# Side-chain edits to a minibinder for a corrinoid adenosyltransferase

This site on a Bacteroidota corrinoid adenosyltransferase poses a mixed chemical problem. A loop presents nonpolar side chains beside polar ones, while the neighbouring helices interleave acids and bases. A binder has to cover the greasy surfaces without stranding a charge away from water.

Target sequence: MKIYTKTGDTGKTSLLGGRRVFKSDLRIEAYGTVDELNSFIGLLRDQEVNAKRGDLLKEVQDRLFTIGATLATEPGKENVKRPDLHEEDLELLEKEIDAMESSLPALRHFILPGGHQVVSFCHIARTICRRTERCVIDLMQVEHVDEIIVKYLNRLSDYLFVLGRLIAQELGVEEVTWKPRM

Starting design, a helical minibinder of 70 residues: MSEKEQVRQKVRELLEFRGLDYDADDVLRFHQEHGGSVDELAAGVESEDIRDLLPSIVREYVEEQRRRRQ

Backbone model:
């Protein structure tokens, strides 16, 4: 559905999904959404129930800042120093997910998000994280973006889902399941 | 493509994304054997919520396979 695309031009029109967009619009949307996500991680970090995991949430914010800075920079500016994102960052999230799941019952059903305000904040952050992932994927259609960024955002949404379940358990809130109407 | 086949495809894609060399049908069979329902997954396959449930199902299967290797 592309009418025309100009590589390496920040002000040129690029058609994505049948709509005319500028590469700069896609870049701004991507790193702007990362900033939105980071703000919600901060909101989660401010919650009393999360005090014991505050260092981890701060590390997530650091990694998100790194991602945002990377996304804000045009490909090919090799003289620009940029923070790196590595497999160890993914491994940290995976380790934390495993630790949390070890204390949670196995998940057999879809759940209806909510039950407590902090649980709801967590699910909001999760869905923002997914929108961020989609924005980055859209940007990847027209310029190079390191795939580790998408992997990190994908894993972070997993982390936020499991964290929401853990917070509910820590607060004594019952999860509400969804079952299809047959 | 049926909704059940869509579930299989999403599990297959998740396994590939994670670099895991497992069969999607085995993952789903394990889920059913342990109190889950593939029909339920199929009913919700169009929902964004499938992205929350499938990773947990896959992780449970992977953990069981690793345990069996001891």
């Amino acid at each position: 559905m592309k009418i025309y695309t100009k590589t390496g031009d920040t002000g040129k029109t690029s058609l994505l999904g049948g709509r005319r967009v500028f590469k700069s619009d896609l870049r701004i949307e991507a790193y702007g959404t990362v900033d939105e996500l980071n703000s919600f991680i901060g909101l989660l970090r401010d919650q009393e129930v999360n005090a014991k995991r505050g260092d981890l949430l701060k590390e997530v914010q650091d990694r998100l800042f790194t991602i945002g800075a990377t996304l804000a920079t045009e490909p090919g500016k090799e003289n620009v120093k940029r923070p790196d994102l590595h497999e160890e960052d993914l491994e940290l999230l995976e380790k934390e997910i495993d630790a949390m799941e070890s204390s949670l019952p196995a998940l057999r059903h879809f759940i209806l998000p909510g039950g407590h305000q902090v649980v709801s904040f967590c699910h909001i952050a999760r869905t923002i994280c997914r929108r961020t992932e989609r924005c980055v994927i859209d940007l990847m259609q027209v310029e190079h973006v390191d795939e580790i960024i998408v992997k990190y955002l994908n894993r972070l949404s997993d982390y936020l889902f499991v964290l929401g379940r853990l917070i509910a358990q820590e607060l004594g809130v019952e999860e509400v399941t969804w079952k299809p109407r047959m | 493509m049926s909704e059940k086949e869509q579930v299989r495809q999403k599990v297959r894609e998740l396994l590939e994304f994670r670099g895991l060399d497992y069969d999607a049908d085995d993952v789903l069979r394990f889920h059913q054997e342990h109190g889950g329902s593939v029909d339920e997954l199929a009913a919700g396959v169009e929902s964004e919520d499938i992205r929350d449930l499938l990773p947990s199902i896959v992780r449970e299967y992977v953990e069981e396979q690793r345990r069996r290797r001891q």

All structures and outcomes here are predictions from a structural model, unverified by experiment. Edits always refer to binder residues, and each round modifies the running best, initially the starting design.

## Round 1: Leu41Glu

In the Leu41Glu variant, predicted recognition of the target is far poorer than in the running best. Leu41, on binder helix 3, rests against target Phe110, whereas the glutamate variant has no reliable placement. A carboxylate is probably a poor replacement for hydrocarbon beside that ring.

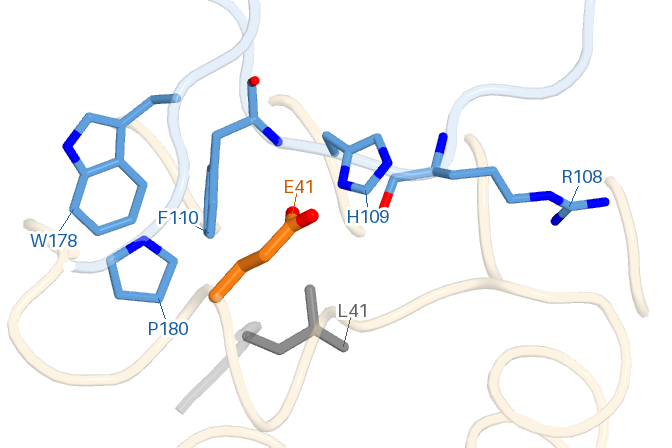
Leu41Glu overlaid on the earlier pose, with the old side chain gray, the new one orange, and target residues including Phe110 and Trp178 blue. Dashes in these pictures mark polar contacts in a single prediction; the text goes by what most predictions agree on, which may be fewer bonds.

## Round 2: Glu40Tyr + Asp49Lys

In terms of modelled binding, Glu40Tyr + Asp49Lys is a large step backward. Binder Glu40 hydrogen-bonds to target His109 and lies against His109, Phe110 and Pro180, while binder Asp49 also meets Phe110. The variant cannot be docked with confidence, and the two edits cannot be judged separately.

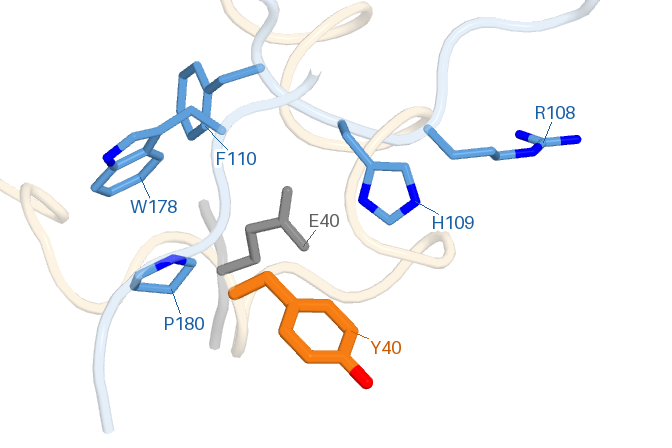
Glu40Tyr overlaid on the earlier pose, with target His109, Phe110 and Pro180.

## Round 3: Leu53Arg

Under Leu53Arg, interaction with the target is expected to be strongly disfavoured. Leu53, on binder helix 4, nestles among target Leu107, His109 and Phe110. No dependable complex emerges with arginine, plausibly because its charge would have to shed water to enter this largely nonpolar patch.

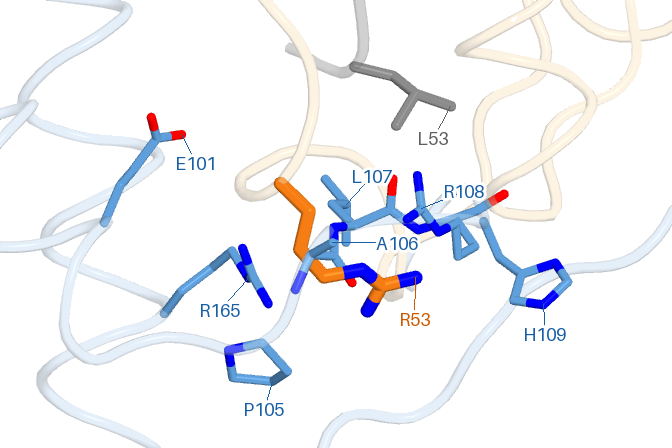
Leu53Arg superimposed on the earlier pose, with target Leu107, Arg108 and His109.

## Round 4: Arg18Tyr + Gly35Tyr

From what the model says, Arg18Tyr + Gly35Tyr likely diminishes binding greatly. Arg18, on binder helix 1, forms a salt bridge with target Asp158 despite the nearby positive charge of Arg155. Gly35, in a binder loop, only grazes target Arg108. The variant's placement is uncertain, and either the lost charge or the bulkier loop could be responsible.

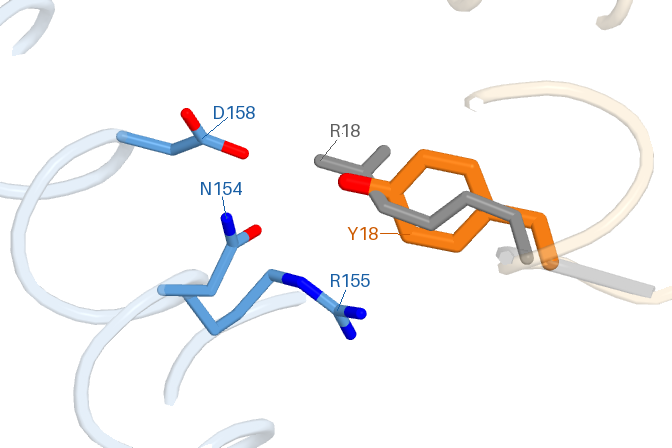
Arg18Tyr overlaid on the earlier pose, with target Asn154, Arg155 and Asp158.

## Round 5: Leu53Glu

In the Leu53Glu variant, computed recognition is much poorer. Leucine's packing against target Leu107, His109 and Phe110 gives way to no well-defined arrangement. Since both charges fare badly here, the patch appears to prefer a nonpolar partner.

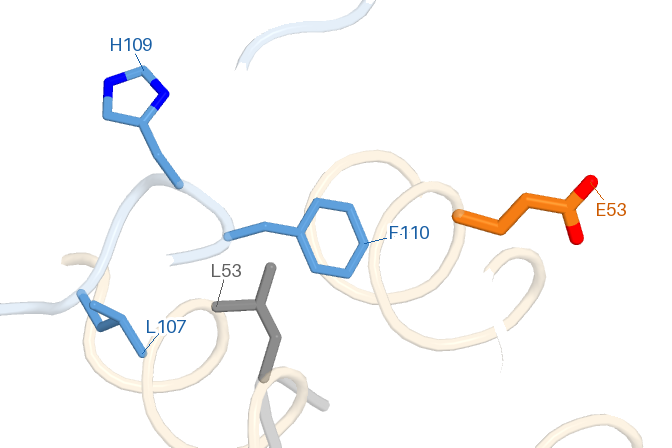
Leu53Glu superimposed on the earlier pose, with target Leu107, His109 and Phe110.

## Round 6: Arg18His

With Arg18His, predicted recognition falls far below that of the running best, and the model settles on no convincing complex. Histidine is shorter than arginine and mostly neutral, so it probably cannot maintain the salt bridge to target Asp158. Unlike round 4, this isolates position 18 as sensitive.

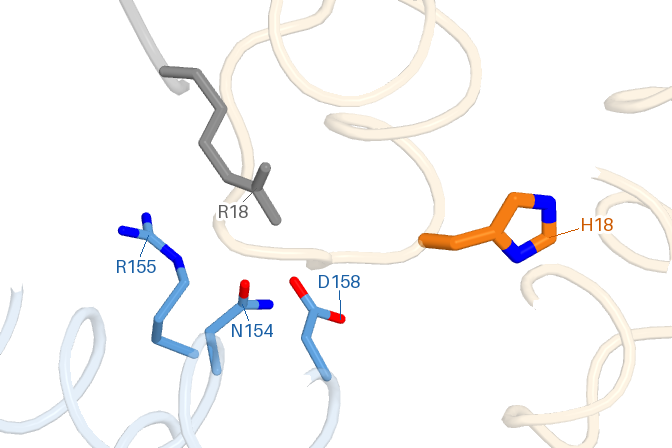
Arg18His overlaid on the earlier pose, with target Asn154, Arg155 and Asp158.

## Round 7: Asp49Gly

In terms of predicted binding, Asp49Gly is an improvement over the running best. The aspartate on binder helix 4 presses against target Phe110, which glycine scarcely reaches. Less contact can be useful: removing a carboxylate from beside the ring may spare the cost of dehydrating it. Gly49 is carried forward.

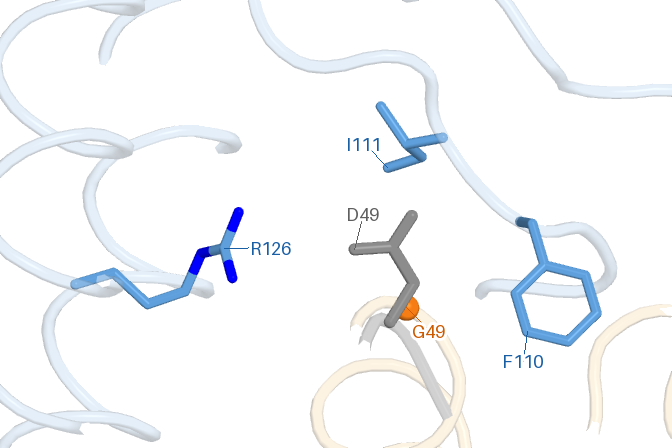
Asp49Gly with target Phe110, Ile111 and Arg126.

## Round 8: Leu53Phe

Under Leu53Phe, interaction with the target is expected to be favoured. Phenylalanine keeps leucine's contacts with target Leu107, His109 and Phe110 and also reaches Arg108. The broad ring seems to cover this loop more fully while remaining nonpolar. Phe53 joins Gly49 in the running best.

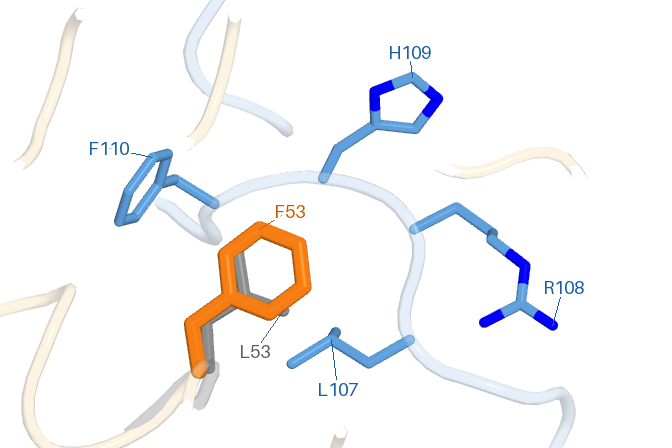
Leu53Phe with target Leu107, Arg108, His109 and Phe110.

## Round 9: Phe53Tyr

According to the model, Phe53Tyr likely diminishes binding. Tyrosine touches the same residues and adds hydrogen bonds to the backbone of target Arg108 and His109, so the contacts alone do not explain the loss. Those bonds may fail to repay the cost of taking a hydroxyl out of water.

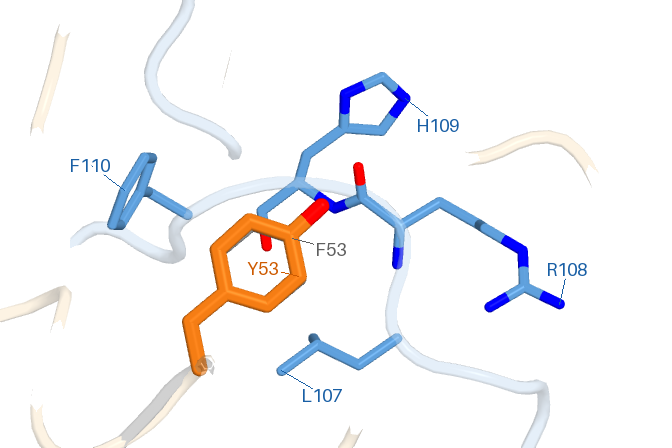
Phe53Tyr with target Leu107, Arg108, His109 and Phe110.

## Round 10: Leu41Gly

In the Leu41Gly variant, modelled recognition is much poorer. Binder Leu41 only brushes target Phe110 in the running best, yet with glycine there is no trustworthy docking. Together with round 1, this suggests that leucine supports the binder's own structure around helix 3, which flexible glycine or charged glutamate could disturb.

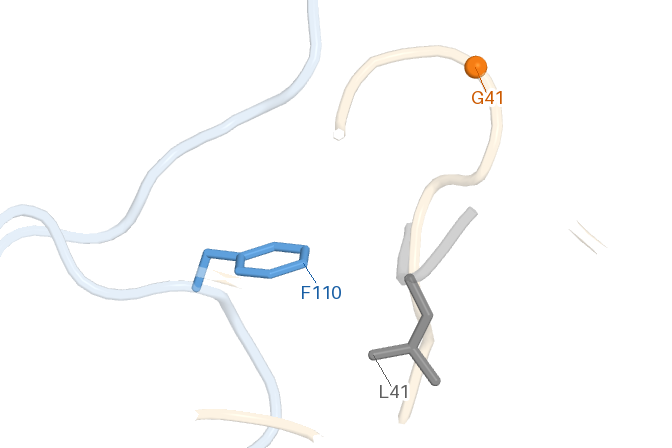
Leu41Gly superimposed on the earlier pose, with target Phe110.

## Round 11: Arg18Asp + Glu60Gln

In the Arg18Asp + Glu60Gln variant, predicted recognition is poorer than in the running best. Binder Asp18 pairs with target Arg155, but gives up arginine's bridge to Asp158 and the hydrogen bond it now makes to Asn154. Binder Gln60 loses the bridge to target Arg108 and merely skims Ala106 and Leu107. Binder Pro55 and Ser56 also lose their packing. The new ion pair apparently cannot offset all this, though neither edit can be singled out.

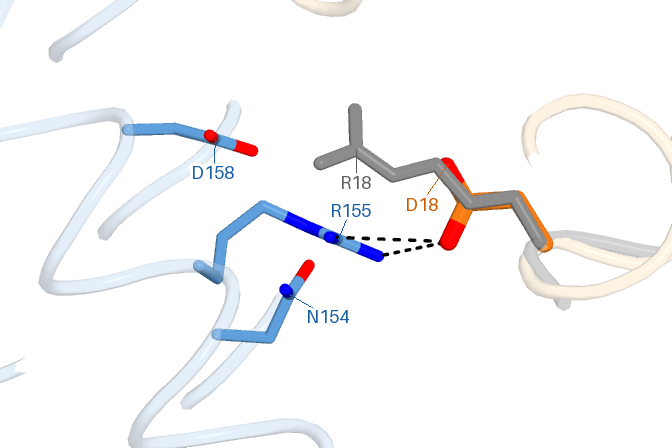
Arg18Asp with target Asn154, Arg155 and Asp158.

## Round 12: Phe53Ile

In terms of computed binding, Phe53Ile is a step backward. Isoleucine retains target Leu107, His109 and Phe110 but, like leucine, misses Arg108. A new hydrogen bond from binder Ser56 to target Glu101 does not make up the difference, suggesting that the ring's reach matters alongside its hydrophobicity.

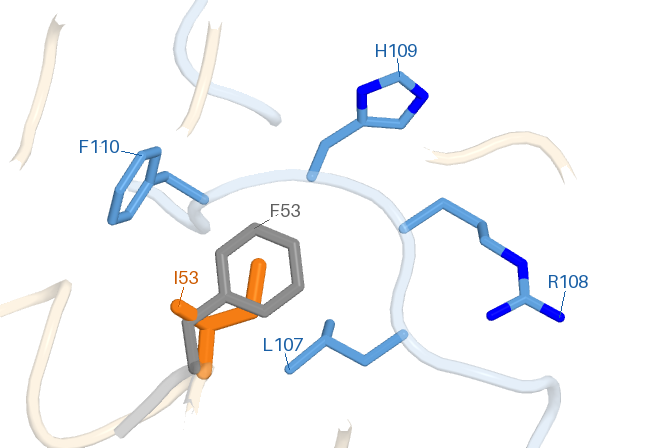
Phe53Ile with target Leu107, Arg108, His109 and Phe110.

## Round 13: Ala43Val + Phe53Leu

Under Ala43Val + Phe53Leu, interaction is predicted to be strongly disfavoured. Binder Ala43 sits against target Pro180, and Phe53Leu undoes round 8. This variant has no reliable placement, whereas the round 7 design, differing only at position 43, has one. Branched valine therefore seems to contribute, perhaps by crowding Pro180 or straining binder helix 3.

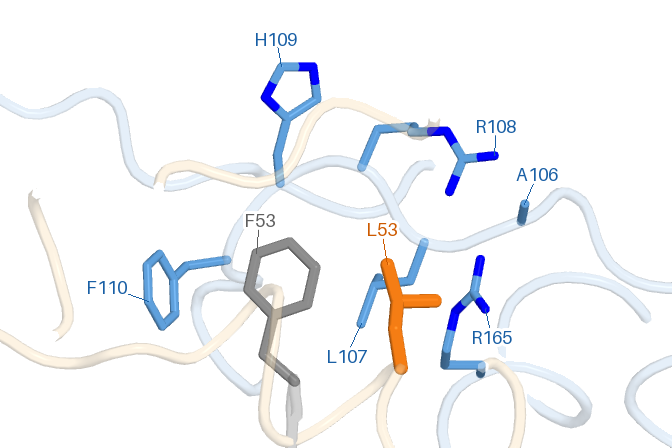
Phe53Leu overlaid on the earlier pose, with target Leu107, Arg108, His109 and Phe110.

## Round 14: Arg18Lys

From what the model says, Arg18Lys likely weakens binding. Lysine preserves the bridge to target Asp158 and stays near the like charge of Arg155, but loses the packing against Arg155 and the hydrogen bond to Asn154. Binder Pro55 also loses its packing with Asp158. Arginine's flat, hydrogen-bonding guanidinium group appears to supply more than charge.

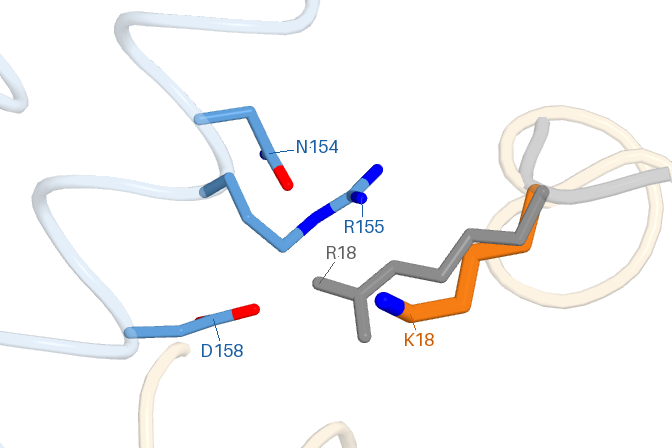
Arg18Lys with target Asn154, Arg155 and Asp158.

## Round 15: Asp39Met

In the Asp39Met variant, computed recognition is far poorer. Binder Asp39 has only glancing contact with target Met182, and its replacement finds no consistent partner. Packing between binder Pro55 and target Asp158 is also lost. These small changes do not explain so large a drop, although aspartate might help stabilise the start of helix 3.

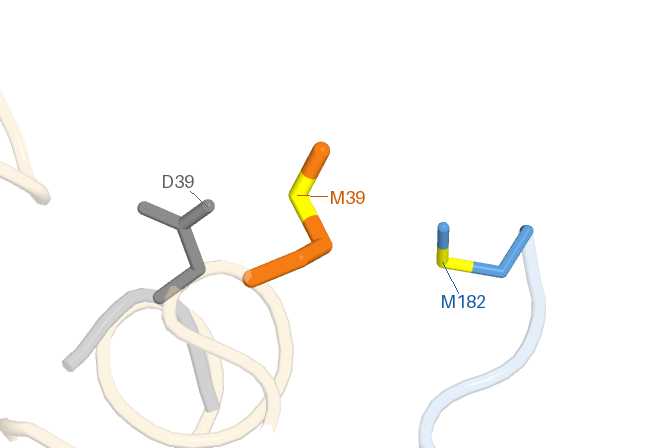
Asp39Met with target Met182.

## Round 16: Pro55Ala + Glu63Arg

In terms of predicted binding, Pro55Ala + Glu63Arg improves on the running best. On binder helix 4, Glu63 has no lasting target contact, whereas Arg63 forms salt bridges with target Asp98 and Glu101 and lies along the latter. Ala55 touches target Asp158 less than proline does, but may make the helix more regular.

Elsewhere, binder Glu48 gains a salt bridge and a backbone hydrogen bond with target Arg130. Binder Arg51 trades its backbone hydrogen bond with Arg130 for a hydrogen bond to target Ser157 and leaves the vicinity of positively charged Arg134. Better charge matching is a plausible explanation, but neither edit is tested alone. Both are carried forward.

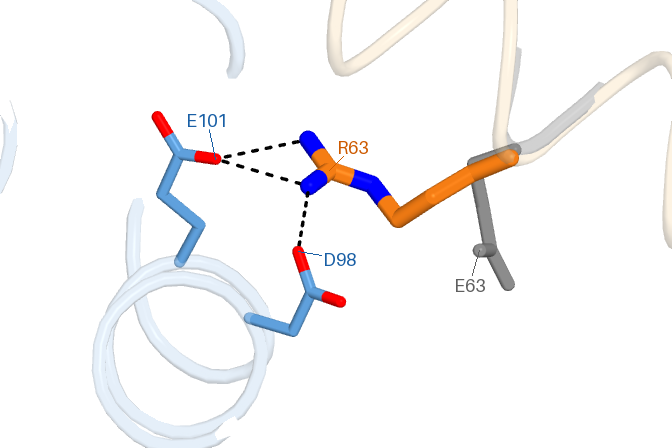
Glu63Arg with target Asp98 and Glu101.

## Round 17: Gly36Leu

Under Gly36Leu, interaction with the target is expected to be disfavoured. Gly36, in a binder loop, hardly meets target Arg108. Leucine adds packing against target Phe110, but binder Glu40 loses its hydrogen bond to target His109. The added bulk may shift the loop and the adjoining helix, and Gly36 stays.

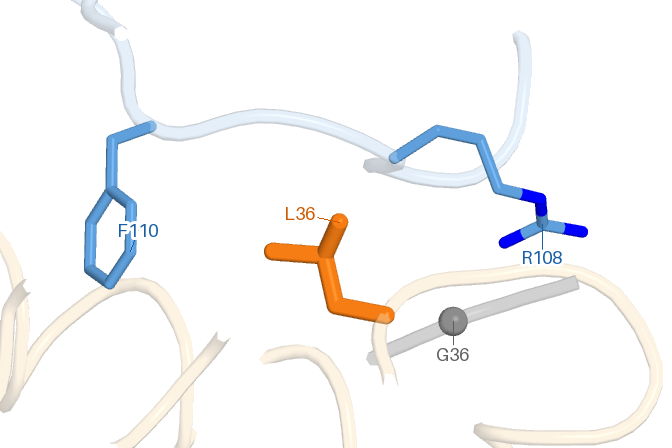
Gly36Leu with target Arg108 and Phe110.

## The overall best design

The top-ranked variant carries Asp49Gly + Leu53Phe + Pro55Ala + Glu63Arg. It is predicted to bind far better than the starting design, with a confidently modelled interface.

Final sequence: MSEKEQVRQKVRELLEFRGLDYDADDVLRFHQEHGGSVDELAAGVESEGIRDFLASIVREYVREQRRRRQ

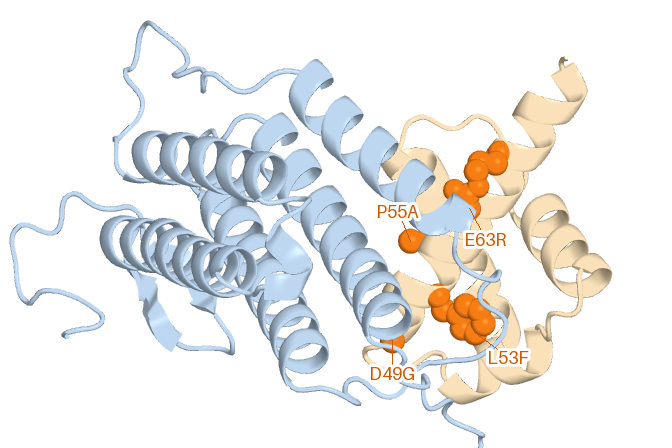
The whole final complex, with the target pale blue, the binder pale orange and the side chains that differ from the start as orange spheres.

## What this target wants from a binder

At the target loop from Leu107 to Phe110, the predictions favour a nonpolar aromatic ring at binder position 53. Phenylalanine outranks leucine, isoleucine and tyrosine, and both charged replacements fare very badly. Nearby, they favour glycine over aspartate at 49, leucine at 41 and a small alanine at 43, facing target Pro180.

On the target helices, the predictions favour matched charges, notably arginine at binder position 18 to engage both Asp158 and Asn154. The best design also pairs binder Arg59 and Arg63 with the acidic patch around target Glu101, binder Arg51 with target Glu133, and binder Glu48 and Asp52 with target Arg130, though these pairings are not tested individually.

The predictions argue against shortening binder Arg18, replacing Asp39 with methionine or putting leucine at loop position 36. They also caution against adding a hydrogen bond or a hydrophobic contact without weighing the water it displaces and the neighbouring contacts it may disturb.